# Mutating a minibinder against a bacterial N-acetylmuramoyl-L-alanine amidase

Target, bacterial N-acetylmuramoyl-L-alanine amidase: MVLISQLVLSFFAEPEATADHDPSTPTPSPTVTATPAPTPDVIGPPATPEWVQENLLDINEYSRPGIALEQVNGVVVHYTGNPGTTAEQNRSYFNNLAQTHETYASSNFVIGMDGTIILCVPMDEVAYCTGERNYDTLSIEVCHPDDTGEFTQEAYDALVRLVQFLIDHYQLQREDILRHYDVMGKECPRWFVEHPEDWQAFLDEFTYAPDPEDAA

Starting binder: QISESRRRYVIYLIATQLAELRRLGGPGAPPSPAEVERLIEENGIDPEDVMRELRAKVERRRARRAAQ

All structures and binding changes here are computational predictions, not measurements.

1. L39V/R55Y/R62H/R64V underperforms the starting binder in silico. It shortens a hydrophobic side chain in helix 2 and strips positive charge from helix 3. Neither binder is placed reliably on the target, so contacts cannot explain the result.

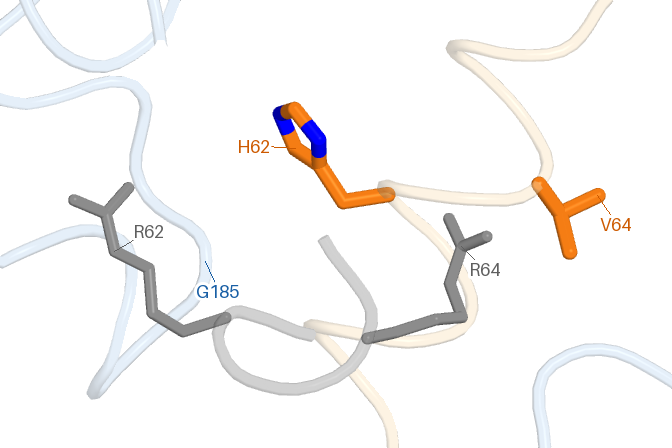
R62H and R64V with target G185, the old binder overlaid on the new pose; old side chains are gray, new ones orange and target residues blue. Throughout, dashed lines are the polar contacts of just the one model drawn; the text counts only contacts that most of the models share.

2. For R61L, the predicted effect is negative. A charged side chain in helix 3 becomes hydrophobic, but the binding mode is too uncertain to say which partners it loses.

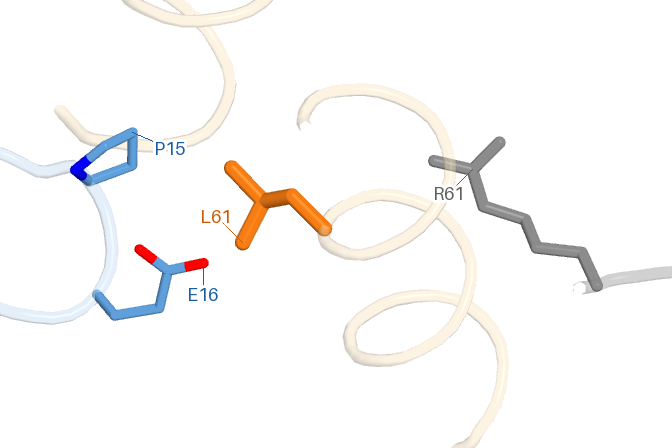
R61L with target P15 and E16, the old binder overlaid on the new pose.

3. P33M/R62L is predicted to destabilize the complex. Flexible methionine replaces a rigid proline in helix 2, and leucine replaces an arginine in helix 3. There is again no dependable pose to interpret, and the starting binder remains the parent sequence.

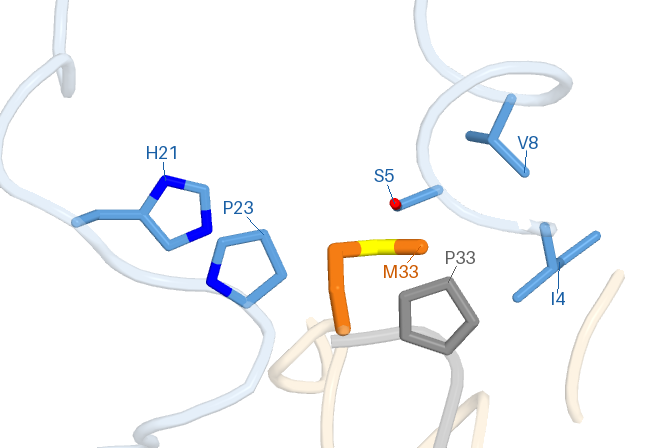
P33M with target I4, S5, V8, H21 and P23, the old binder overlaid on the new pose.

4. I11M is predicted to stabilize the complex and is carried forward. The binder now adopts a defined pose, with M11 in helix 1 resting against target Y104. Methionine is longer and more flexible than isoleucine, which may help it reach the aromatic ring.

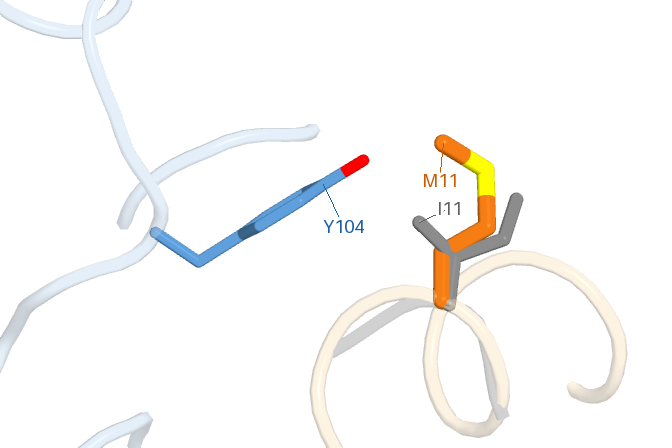
I11M with target Y104.

5. Q17R/K57R underperforms the parent sequence by a wide margin in silico and is dropped. In the parent, Q17 in helix 1 lies against target L7 and F11, while K57 in helix 3 contacts target F12 and forms a salt bridge with target E132. The mutant has no reliable pose. Putting a charge beside hydrophobic residues at position 17 is a plausible cause, though the bulkier cation at 57 could also contribute.

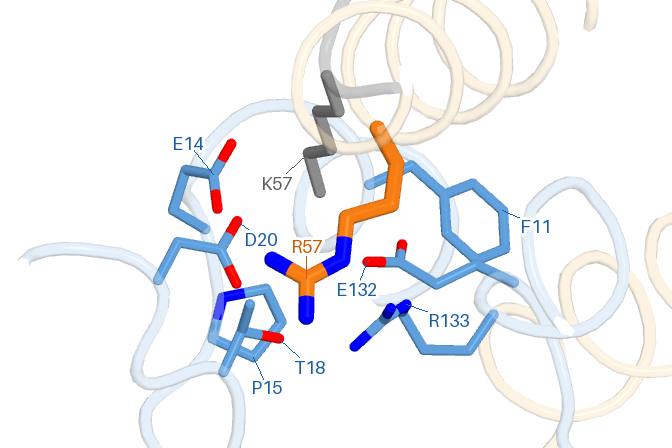
K57R overlaid on the parent's pose, with target residues including F11, E14, E132 and R133.

6. Y9R/Y12F/A15V/L54Y has a strongly negative predicted effect and is discarded. In the parent's helix 1, Y9 nestles among target I67, V126, Y128, N134 and Y135. Binder Y12 hydrogen-bonds to target N134 and the backbone of C129, T130 and G131, and binder A15 meets target Y104. In helix 3, L54 rests on target E132 and Y135. The mutant cannot be placed with confidence. Losing a ring at 9, losing a hydroxyl at 12 or adding bulk at 15 and 54 could each be responsible.

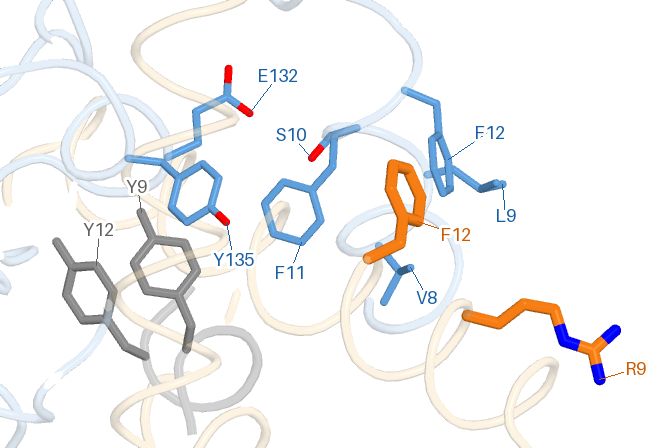
Y12F and Y9R overlaid on the parent's pose, with target residues including F11, F12, E132 and Y135.

7. I45V/R55K is predicted to destabilize the complex greatly, so the parent sequence stands. Binder loop residue I45 originally touches target V8, and R55 in helix 3 lies against target Y135. Both substitutions are conservative, yet the pose becomes uncertain. The smaller side chains may pack less well, but these contacts hardly explain so large a loss.

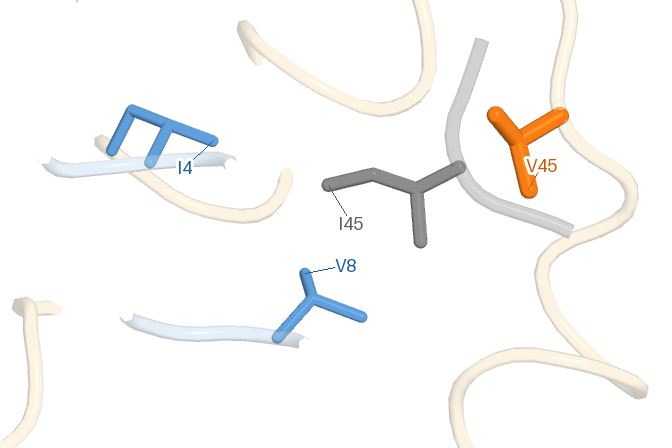
I45V overlaid on the parent's pose, with target I4 and V8.

8. R8G/Y9F outperforms the parent sequence in silico and replaces it. In helix 1, position 8 gives up contact with target E61 and a hydrogen bond to the P65 backbone, while the glycine's own backbone bonds to target Y128. Binder F9 loses the tyrosine's hydrogen bonds to the backbone of target G131 and Y135, but keeps its packing partners and adds target E132. Binder R62 also leaves target V42. The ring at 9 seems to matter more than its hydroxyl, though neither mutation is tested alone.

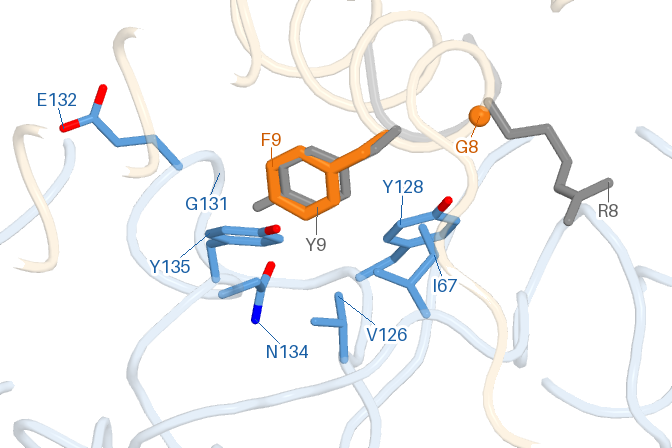
Y9F and R8G with target I67, V126, Y128, G131, E132, N134 and Y135.

9. The predicted effect of Q17H/R23W, both in helix 1, is negative, and the design is set aside. H17 keeps glutamine's contacts with target L7 and F11. Binder R23 only grazes target K186, and W23 finds no lasting partner. A large hydrophobic ring left unpaired may be a cost, but the contacts change too little to tell.

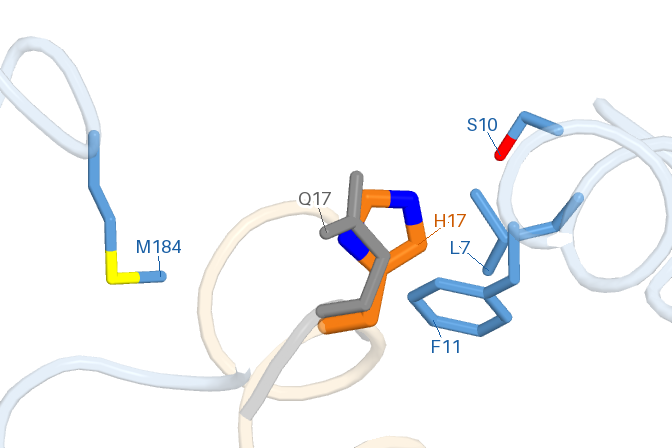
Q17H with target L7, S10, F11 and M184.

10. N43W/L54F underperforms in silico and is not kept. Position 43 in helix 2 adds target V8 to its contact with I4, and position 54 in helix 3 adds target F12 to E132 and Y135. However, the binder shifts. Helix 1 gains some contacts, but its F9 loses target N134 and its Q17 loses target L7. The larger rings may win local packing at the expense of the overall fit.

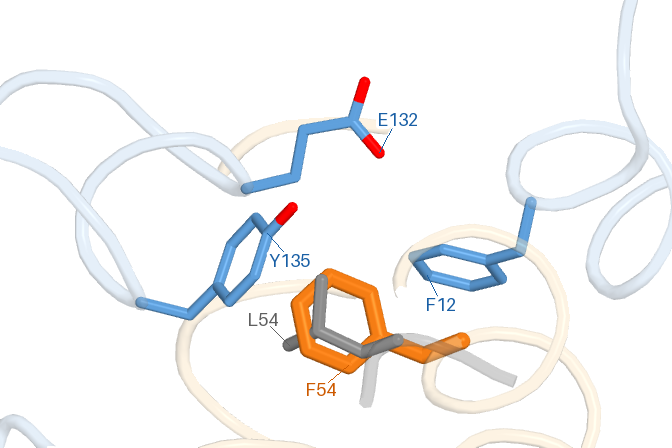
L54F with target F12, E132 and Y135.

11. R6E/Q68R has a positive predicted effect and becomes the parent sequence. In helix 1, R6 has no stable partner and E6 only brushes target Y135. At the C-terminus, Q68 skims an acidic patch, whereas R68 forms salt bridges with target E175 and D176 and a hydrogen bond with Q173. This charge pairing is the likelier source of the gain, although the mutations are not separated. Binder R55 meanwhile loses a hydrogen bond to target Y135.

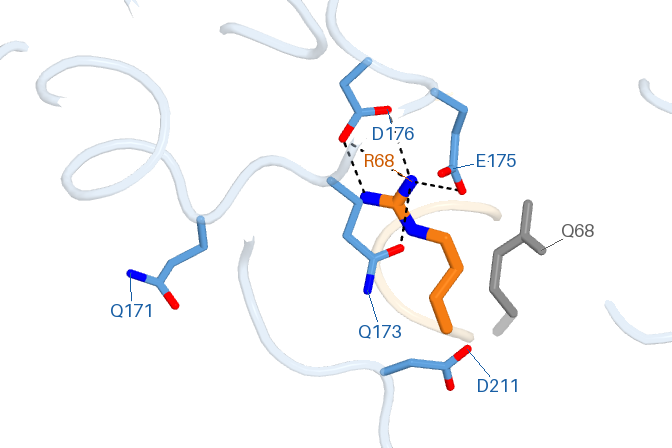
Q68R with target Q171, Q173, E175, D176 and D211.

12. Q17Y leaves predicted stability essentially unchanged, and the parent sequence stays. The tyrosine retains target L7 and F11 and also reaches M184. Elsewhere, binder R65 gains a hydrogen bond to the target V72 backbone, while target E14 loses both a salt bridge with binder R60 and a repulsive approach to binder E53. These changes may simply cancel.

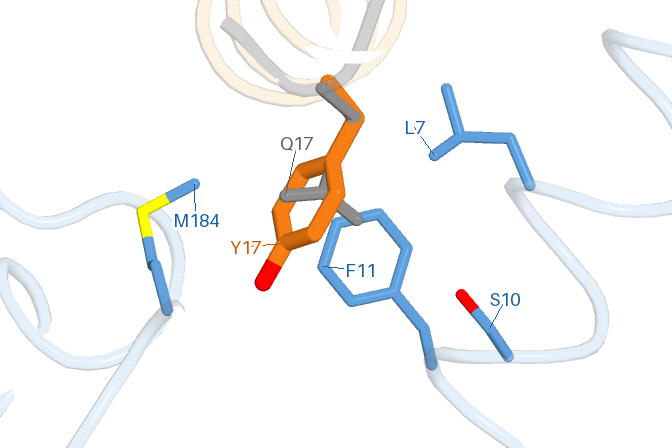
Q17Y with target L7, S10, F11 and M184.

13. G8R/M11I/I14Y/P27E is predicted to stabilize the complex, and all four mutations are kept. In helix 1, the restored R8 bonds to the target P65 backbone and leans on I67. Binder M11, by now only just touching target Y104, reverts to an isoleucine with no steady contact, so methionine appears dispensable in this background. Position 14 trades faint contacts with target L7 and F11 for packing against I4, and loop residue E27 grazes target M1 where proline had no partner. Binder R65 gains packing with target D176, while some contacts go, including that of binder F9 with target Y128. No single mutation can take the credit.

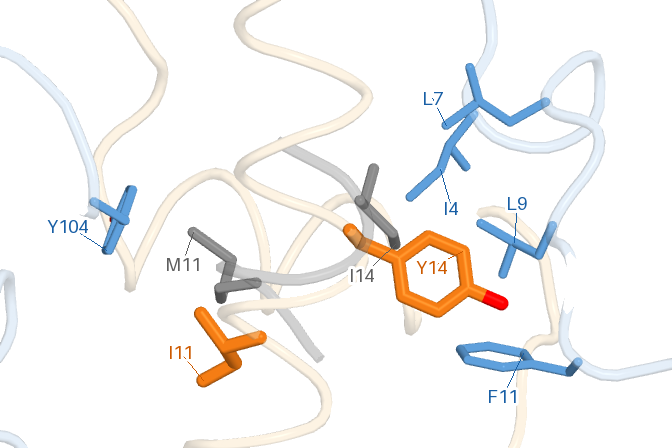
I14Y and M11I with target I4, L7, L9, F11 and Y104.

14. Q17M/R68L underperforms the parent sequence in silico and is dropped. M17 settles against target V8 and F11, where glutamine only skims L7 and V8. L68 contacts target P212 and A215 but gives up the salt bridge to E175, and binder R65 loses its packing with target D176. The new hydrophobic contacts probably fail to repay the lost charge pairing, though M17 may share the blame.

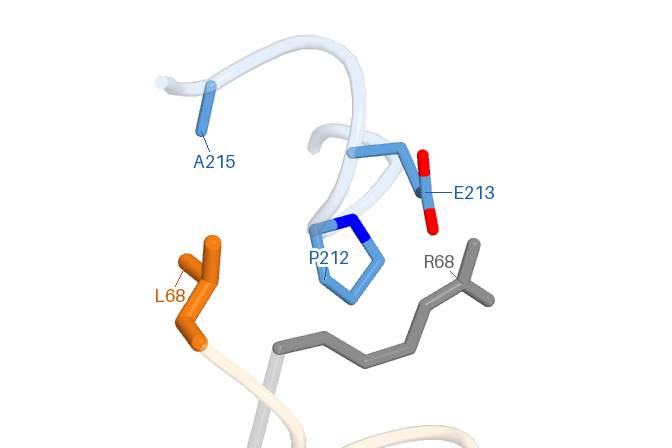
R68L with target P212, E213 and A215, the old binder overlaid on the new pose.

15. L13K/L54N is predicted to destabilize the complex severely and is rejected. In the parent, L13 in helix 1 covers target G131 and E132, and L54 in helix 3 covers target E132 and Y135. The mutant docks differently, with K13 forming a salt bridge to target D136 and N54 a hydrogen bond to target Q71. Despite its acidic residues, this surface apparently needs nonpolar packing at one or both positions.

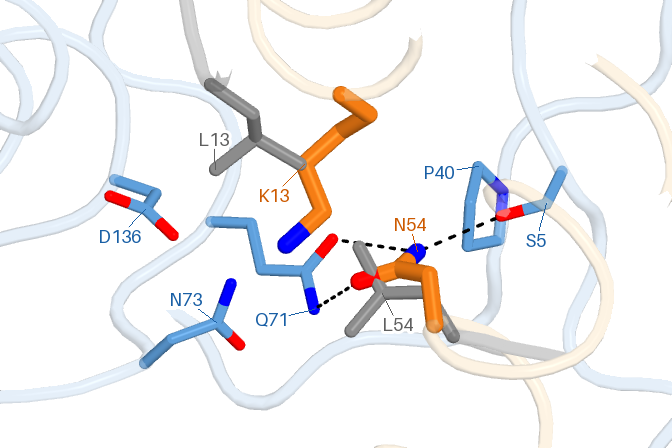
L54N and L13K with target S5, P40, Q71, N73 and D136, the old binder overlaid on the new pose.

The best overall is design 13, which carries R6E/Y9F/I14Y/P27E/Q68R relative to the start. It far outperforms the starting binder in silico and has a confidently predicted interface.

Final binder: QISESERRFVIYLYATQLAELRRLGGEGAPPSPAEVERLIEENGIDPEDVMRELRAKVERRRARRAAR

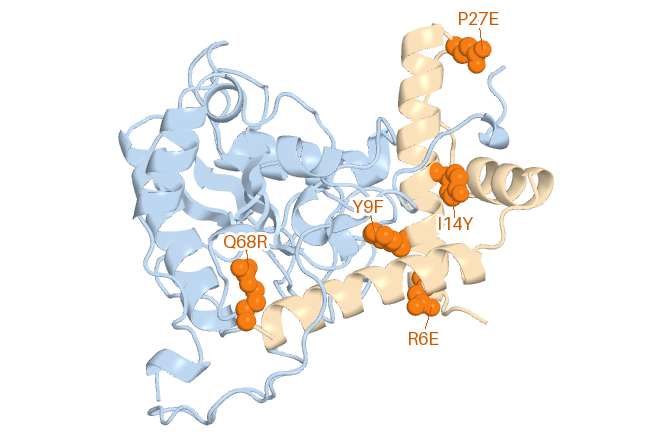
The whole final complex, with the target pale blue, the binder pale orange and side chains that differ from the start as orange spheres.

So what does this target want from a binder? In helix 1, the predictions favor aromatic residues against the target's Y128 to Y135 stretch: F9 for packing and Y12 for both packing and hydrogen bonds. Leucines at binder positions 13 and 54 cover target E132 and its neighbors. Binder Y14, L18, L21 and I45 offer hydrophobic surface to the target's N-terminal V2, I4 and L7, and the compact A15 and P33 sit against target Y104.

Along helix 3 and the tail, the predictions favor positive charge, with binder K57, R61, R65 and R68 pairing with target E132, D136, D176 and E175. They argue against polar residues at 13 and 54, larger rings at 43 and 54, arginine at 9 or 17, shortening I45 and R55, and removing the charge at 68. Those warnings come from combined mutations, so each is tentative for any one position.